# Minibinder design against Sulfobacillus chloramphenicol acetyltransferase

Target, chloramphenicol acetyltransferase from Sulfobacillus (possibly a single domain): MADGGPDLSLVRHLKSRGRWDEARLRLEVWLNADPENPRLLYEMALVLDNQGREEEAIAYYQQALAGDLDQMHRVDAMLGLGSSLRAVGRVHESYQVLADATSQYPNHLALKVFFAFTLERMGNHGDALTELLDVILESGRSDSLDLYRAAIQYARDHRHDGKLPREQI

Starting binder: EPLTREQLDEQERQIRRAYFRLKDELEAVRDAGGADAPARIAAIRRQIKNLTLFGVPAGISQILAHQ

Predicted complex (target, then binder):
Amino acid sequence: MADGGPDLSLVRHLKSRGRWDEARLRLEVWLNADPENPRLLYEMALVLDNQGREEEAIAYYQQALAGDLDQMHRVDAMLGLGSSLRAVGRVHESYQVLADATSQYPNHLALKVFFAFTLERMGNHGDALTELLDVILESGRSDSLDLYRAAIQYARDHRHDGKLPREQI
Amino acid sequence: EPLTREQLDEQERQIRRAYFRLKDELEAVRDAGGADAPARIAAIRRQIKNLTLFGVPAGISQILAHQ
């Protein structure tokens, strides 16, 4: 009897206890039996990412996204893939994944933050700033939002204190 | 003092790790259910939002900084 079938609650438990190698080995056994299972591929990528093995995680993210991964885990796989690609210096691939993800999920704030990280890494600082400011503005709905607006306005007004005139681009 | 590229990369990794830990907690609460599940889900969602915002002011300051 195969009592060792996939148990994602066990994987979450092992991860919560810091038992990352054990979580990875359990997932390996299940993937040997079901190599194209998108949820198991996704979970393997997460474990490898946590262990700092981003290059290995990328292949698992890509395989998971090629399958029928459910919507919630698909969004998170795109976020993780983009982050891992950036971490290993594959910045243009990271851009492609995260630009697509933010286009598909335009209200997802975490995606915007991770996309801004990639934009900054590419030297696209203006676009990175735009994404980060959107996150702040979309998330704040209190009197403290006025404080953020004031701080942002002050920074804009004093960006080039004592500056010489220069052409706008 | 501005962070080095390596320090920024590690900070971004820590944010990613925290994000996925909170996503695991959210799924565990959803699976377990119970009368307090909606309140616990809302609290975890606030933590994810706060985490998302944690690195934003530092990133803005770095982008806007000049000598």

All structures and binding outcomes here are computed predictions, not measurements.

1. T52->L + I60->F + I63->A + L64->V likely leaves binding on par with the parent, here the starting design. L52 and F60 keep the same nonpolar partners on the target. A63 gives up packing against target H125, A128 and L129, while V64 reaches target Y154. Losses and gains may cancel, and the parent stays.

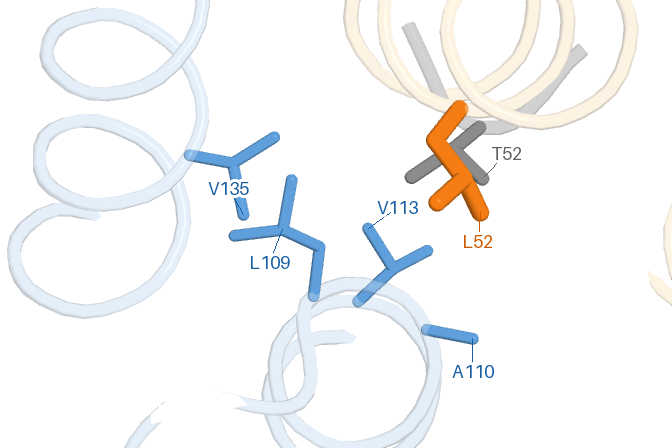
T52->L beside target L109, A110, V113 and V135, with the old side chain gray, the new one orange and target residues blue. These views use one predicted model apiece and draw its polar contacts as dashes; the text follows the consensus of the predictions, so the two can differ.

2. For the R13->K + L64->V variant, the predicted verdict is inconsequential. Lysine keeps the positive charge and the salt bridge to target E54. Binder position 64 hardly meets the target with either side chain, so there is little to lose.

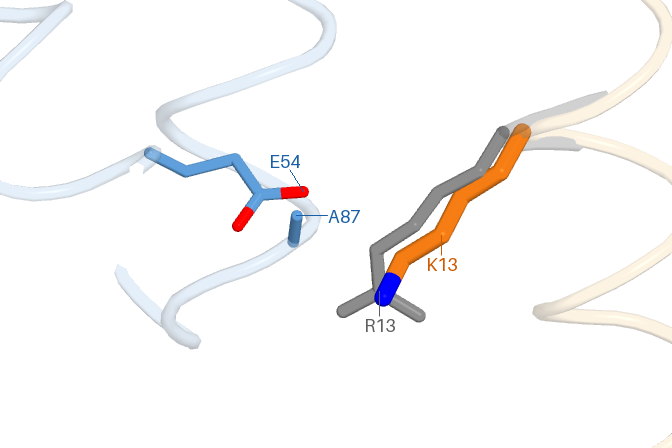
R13->K near target E54 and A87.

3. R5->W + R16->Y + E27->Q + A28->E is predicted to render the binder far less potent. The variant has no reliable modelled placement, so only the parent's contacts can guide us. There, binder R16 forms salt bridges with target D49 and E54, hydrogen-bonds to S83 and lies against F114. Tyrosine cannot supply that charge, making it a plausible culprit, although binder R5 and E27 also give up salt bridges.

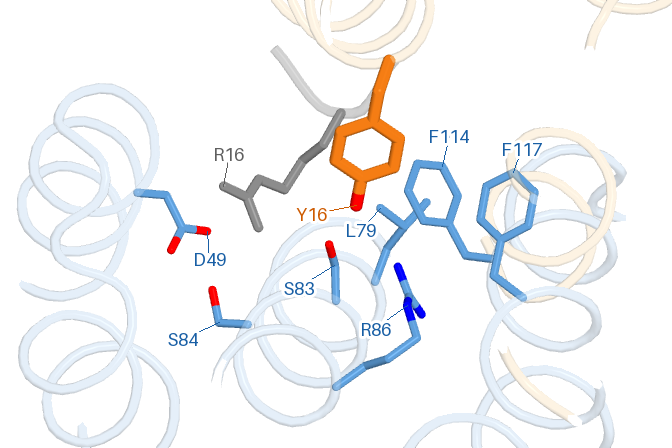
R16->Y, overlaid on the parent's pose, near target D49, S83, R86 and F114.

4. For predicted binding, K23->N + E27->K + D31->T + L53->K is strongly detrimental. Again the binder cannot be placed with confidence. In the parent, K23, E27 and D31 pair with target D76, R39 and R12, respectively. The mutations remove or reverse those charges and put lysine where leucine rests on target S139. Spoiled charge matching is a reasonable explanation, but no mutation is isolated.

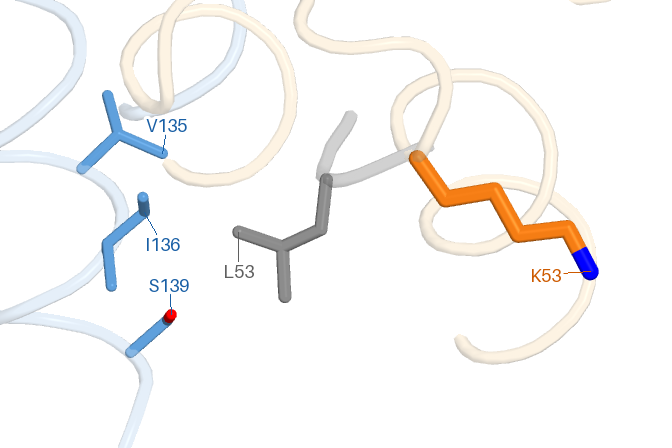
L53->K, overlaid on the parent's pose, near target V135, I136 and S139.

5. G55->A + G59->L likely makes a better binder than the parent. Both glycines sit in the binder's second helix and offer the target almost nothing. Now A55 meets target F117, and L59 nestles against target A116, F117, E120 and L132. Covering this largely nonpolar surface probably helps, as may replacing flexible glycines with residues that favor a helix. This variant becomes the parent.

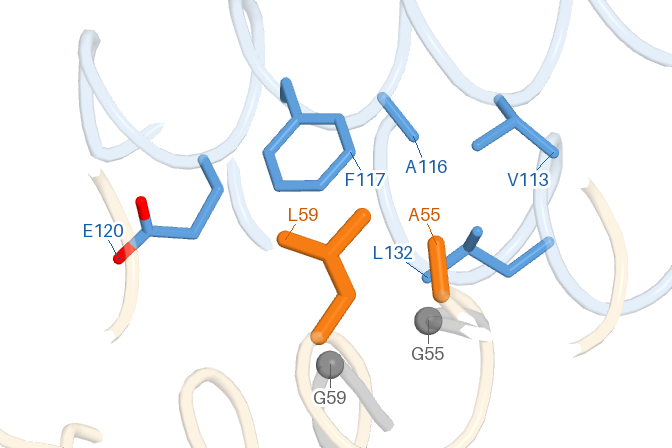
G59->L and G55->A against target V113, A116, F117, E120 and L132.

6. For the L59->D + L64->P variant, the predicted verdict is detrimental. D59 sets a negative charge against nonpolar target F117 and L132, close to the like charge of E120. P64 touches target H125, but proline lacks the backbone hydrogen that a helix needs. Either could explain the loss, and neither is kept.

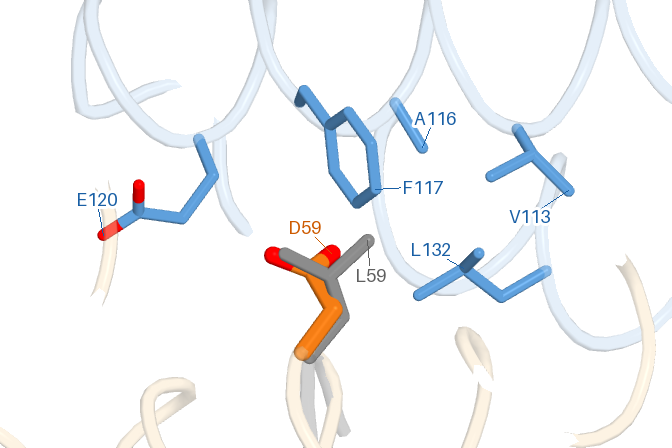
L59->D near target A116, F117, E120 and L132.

7. K23->E + E27->Q + V56->Y + Q67->E is expected to render the binder much less potent. At binder position 23, attraction to target D76 turns into repulsion. Q27 loses the salt bridge to target R39 and the hydrogen bond to H73. The bulky Y56 still contacts target L132 and I136, and position 67 remains free of the target. The charge reversal is a likely contributor, though crowding by tyrosine cannot be excluded.

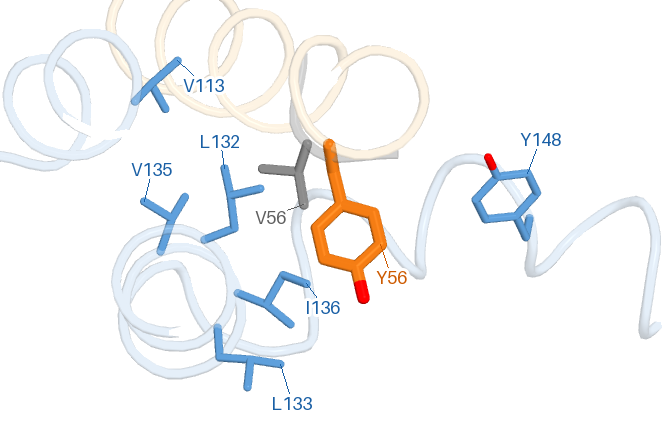
V56->Y beside target V113, L132, V135 and I136.

8. For predicted binding, L8->V + K23->R + K49->L + P57->A is beneficial. R23 keeps the salt bridge to target D76 and also lies along M72, while V8 stays on target F117. L49 loses a hydrogen bond to the backbone of target S139, and A57 trades contact with target Y148 for a graze of L147. These contacts do not clearly explain the gain; removing a proline from the second helix may matter. All four mutations carry forward into the new parent.

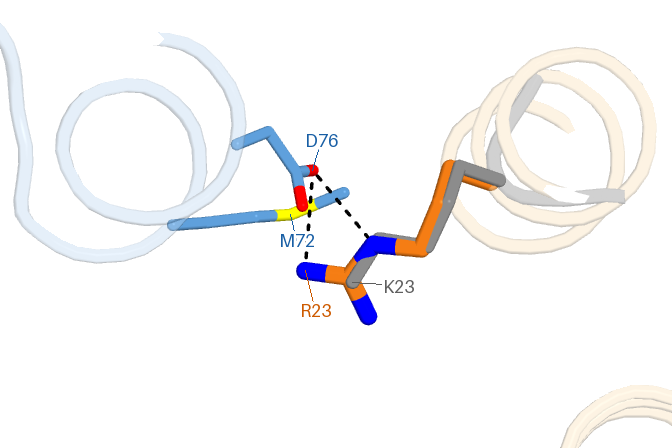
K23->R beside target M72 and D76.

9. V56->A + L59->A is likely on par with the parent. A56 only brushes target L132, V135 and I136, while A59 still reaches target F117 and L132. Leucine's full bulk thus seems unnecessary, which suggests that the gain in trial 5 owes something to simply replacing glycine. The parent stays.

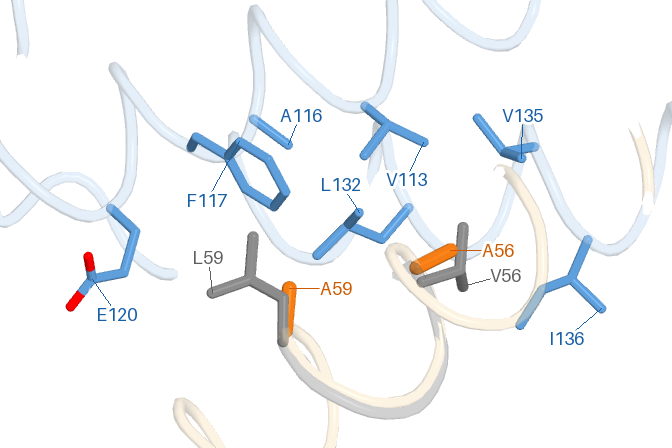
L59->A and V56->A facing target F117, L132, V135 and I136.

10. For the R30->E + V56->A variant, the predicted verdict is inconsequential. E30 loses arginine's contact with target M72, and A56 again loosens the packing around target L132, V135 and I136. Neither contact appears to be essential.

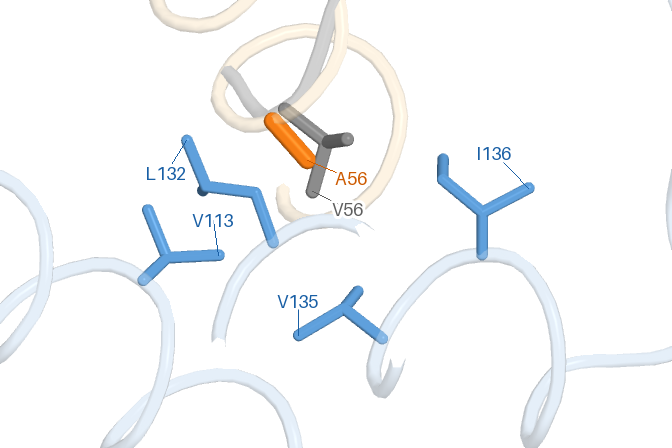
V56->A near target V113, L132, V135 and I136.

11. R17->A + R23->K is predicted to render the binder neither more nor less potent. A17 drops a hydrogen bond to the backbone of target N50. K23 leaves target M72 but preserves the salt bridge to D76. Since lysine returns with no evident cost, arginine at 23 is unlikely to explain trial 8 by itself.

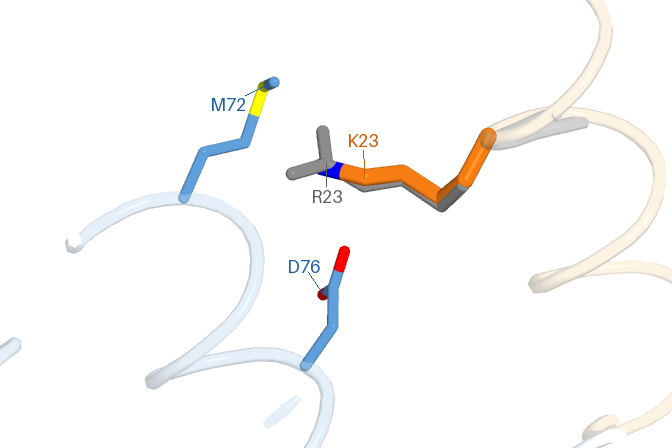
R23->K beside target M72 and D76.

12. For predicted binding, T52->W + L59->W is detrimental. W52 extends from target L109 onto A110, V113 and F114. W59 hydrogen-bonds to target E120 and reaches A128 and L129, but leaves A116 and F117, and binder V8 also loses target F117. Touching more residues does not guarantee a better fit: the two large rings may be too bulky to seat well together.

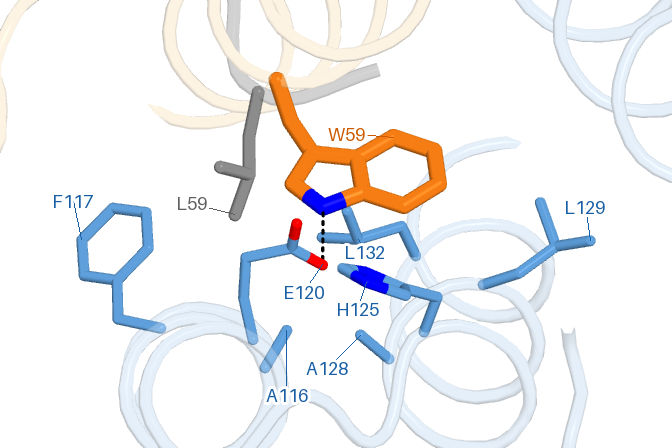
L59->W among target F117, E120, A128, L129 and L132.

13. A28->N + L53->M + V56->T + I63->V likely binds about as well as the parent. N28 hydrogen-bonds to target R12, and M53 keeps target S139 while exchanging R141 for I136. T56, shaped much like valine, retains the same partners. The shorter V63 loses target L129 and Y154. These modest changes appear to be tolerated together.

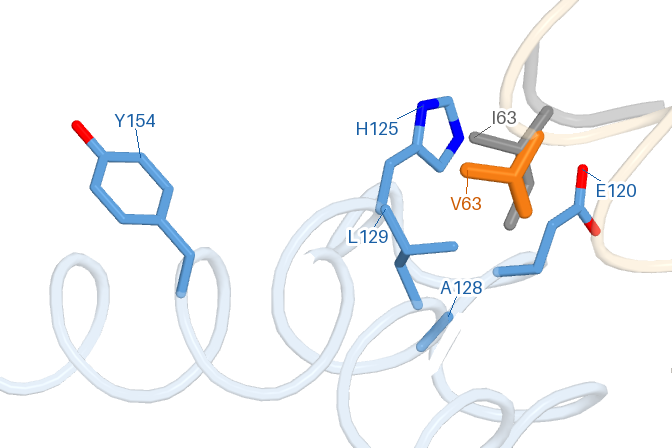
I63->V near target E120, H125, L129 and Y154.

14. For the D9->E + R23->V + G34->D + A42->E variant, the predicted verdict is inconsequential. E9 switches its salt bridge from target R86 to R121, and binder positions 34 and 42 make no lasting contact. V23 gives up the salt bridge to target D76. That pairing therefore looks dispensable, so its absence alone probably does not explain trials 4 and 7.

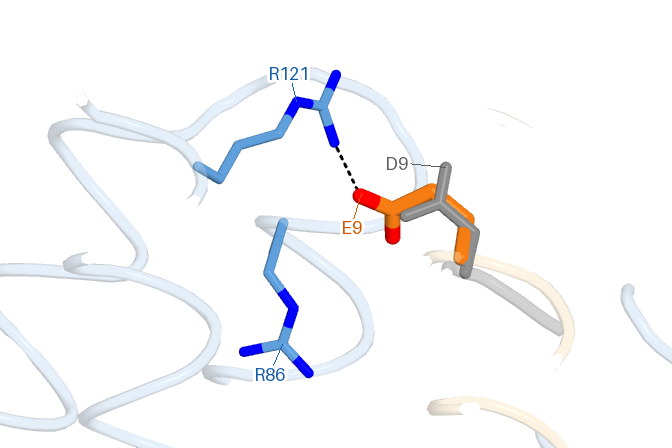
D9->E near target R86 and R121.

15. V8->A + R23->K + R30->M + D31->E is expected to leave the binder's potency about the same. A8 loses target F117, and neither K23 nor M30 holds on to target M72. The salt bridges survive, from K23 to target D76 and from E31 to target R12. The lost packing seems to be of little importance.

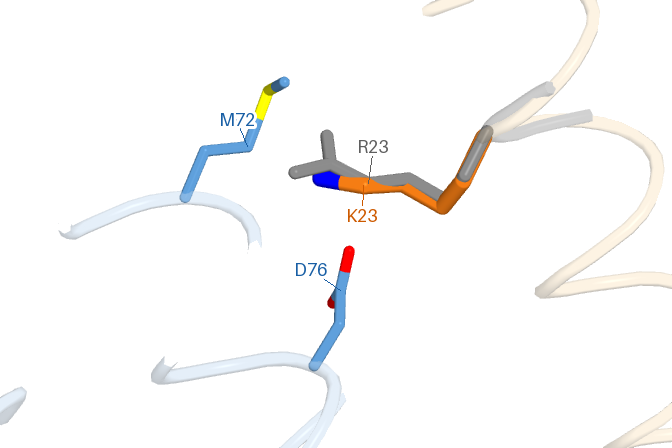
R23->K near target M72 and D76.

16. For predicted binding, R17->N + Y19->L + L49->F + L59->V is detrimental, and the binder shifts on the target. Y19 hydrogen-bonds to target D76 and H108 and rests against L79 and A110; leucine retains only L79. V59 keeps its neighbors, F49 meets target S139, and N17 loses a hydrogen bond that trial 11 suggests is expendable. The tyrosine, with its ring and polar tip, is the likeliest loss, though it is not tested alone.

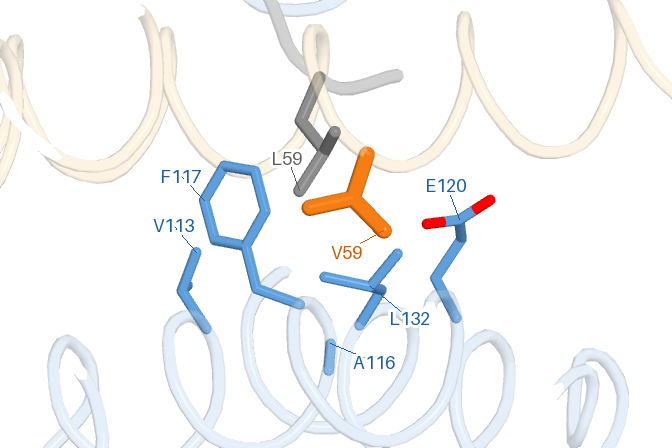
L59->V against target A116, F117, E120 and L132.

17. R5->K + E12->S is likely on par with the parent. K5 loses the salt bridge to target E120 but also escapes the like charges of target R86 and R121. S12 hydrogen-bonds to target R86 instead of S83 and still touches F117. This part of the first helix seems able to swap polar partners freely.

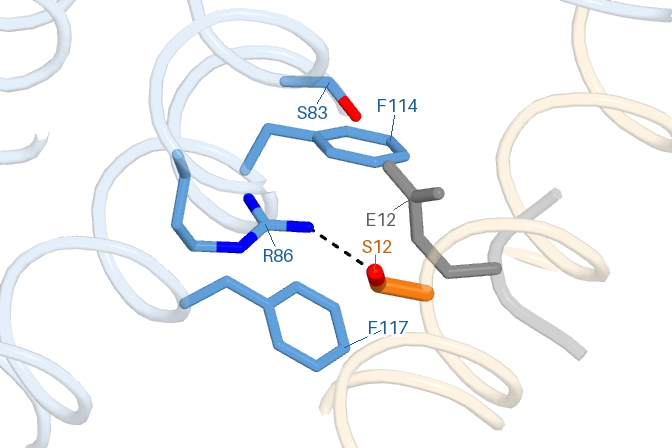
E12->S near target S83, R86, F114 and F117.

18. For the R5->A + F20->E + D24->I + A57->V variant, the predicted verdict is detrimental. F20 fits among target L46, D76, L79 and G80; glutamate keeps only L46 of these and, despite a hydrogen bond to target N50, brings its charge near target D49. I24 loses the salt bridge to target K15, A5 scarcely reaches target R121, and V57 meets target A151 and I152. The binder shifts, and its Y19 loses the hydrogen bond to target D76. Replacing the aromatic ring with an acid is a plausible main cause.

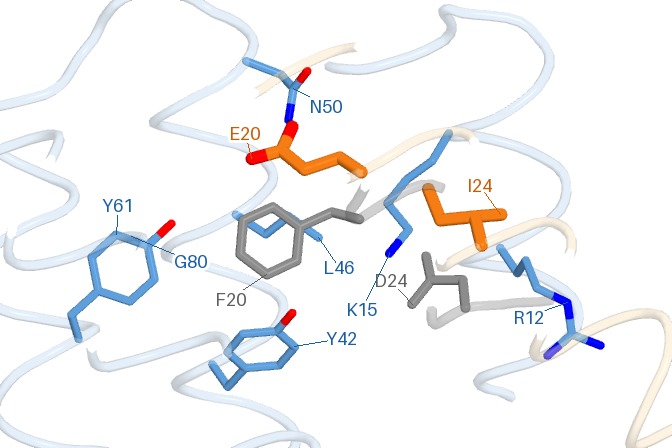
F20->E and D24->I near target R12, K15, L46, N50 and G80.

19. R5->E + R23->S + E27->H + R30->M is predicted to render the binder neither more nor less potent. E5 forms a salt bridge with target R121, S23 hydrogen-bonds to target D76, and M30 lies on target M72. H27 gives up salt bridges to target R12 and R39 but settles against M72 and H73. An acid at binder position 27 is apparently not required, at least in this combination.

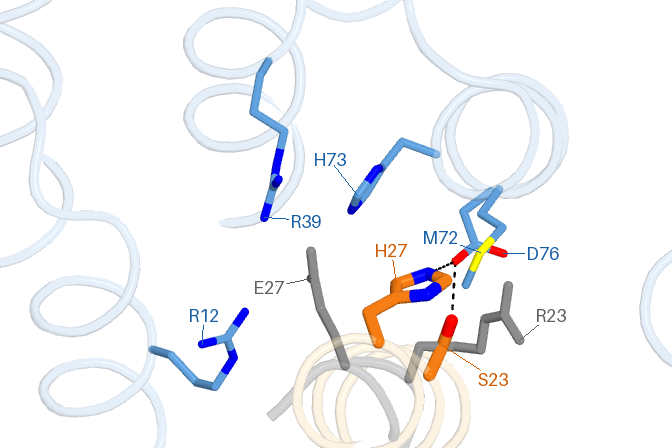
E27->H and R23->S near target R12, R39, M72, H73 and D76.

The best design is the trial 8 variant, which carries L8->V + K23->R + K49->L + G55->A + P57->A + G59->L. It has a confidently modelled interface and is predicted to bind far better than the starting design.

Final binder: EPLTREQVDEQERQIRRAYFRLRDELEAVRDAGGADAPARIAAIRRQILNLTLFAVAALISQILAHQ

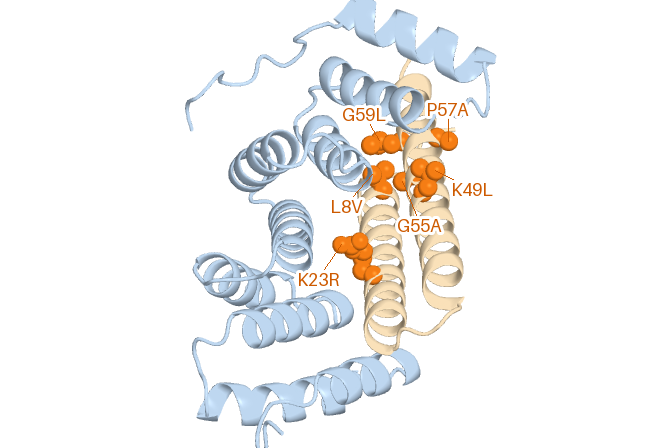
The final complex, with the target pale blue, the binder pale orange and side chains that differ from the start as orange spheres.

On the binder's first helix, the predictions favor keeping R16 for target D49 and E54, Y19 for target D76, L79 and H108, and F20 for the patch around target L46, L79 and G80. Each is replaced only alongside other mutations, so its importance is inferred. Acids at binder 24 and 31 complement target K15 and R12. Binder position 23 accepts basic or small neutral residues, while 5, 12, 17 and 30 are forgiving.

On the second helix, the predictions favor small to medium nonpolar side chains facing target F117 and L132: alanine at binder 55, leucine or alanine at 59, and valine or something no larger at 56. Alanine in place of proline at 57 also accompanies a gain. They argue against glycine or proline in this stretch of helix, paired tryptophans at 52 and 59, and acids at binder 20, 23 or 59, which would sit close to target D49, D76 and E120, respectively.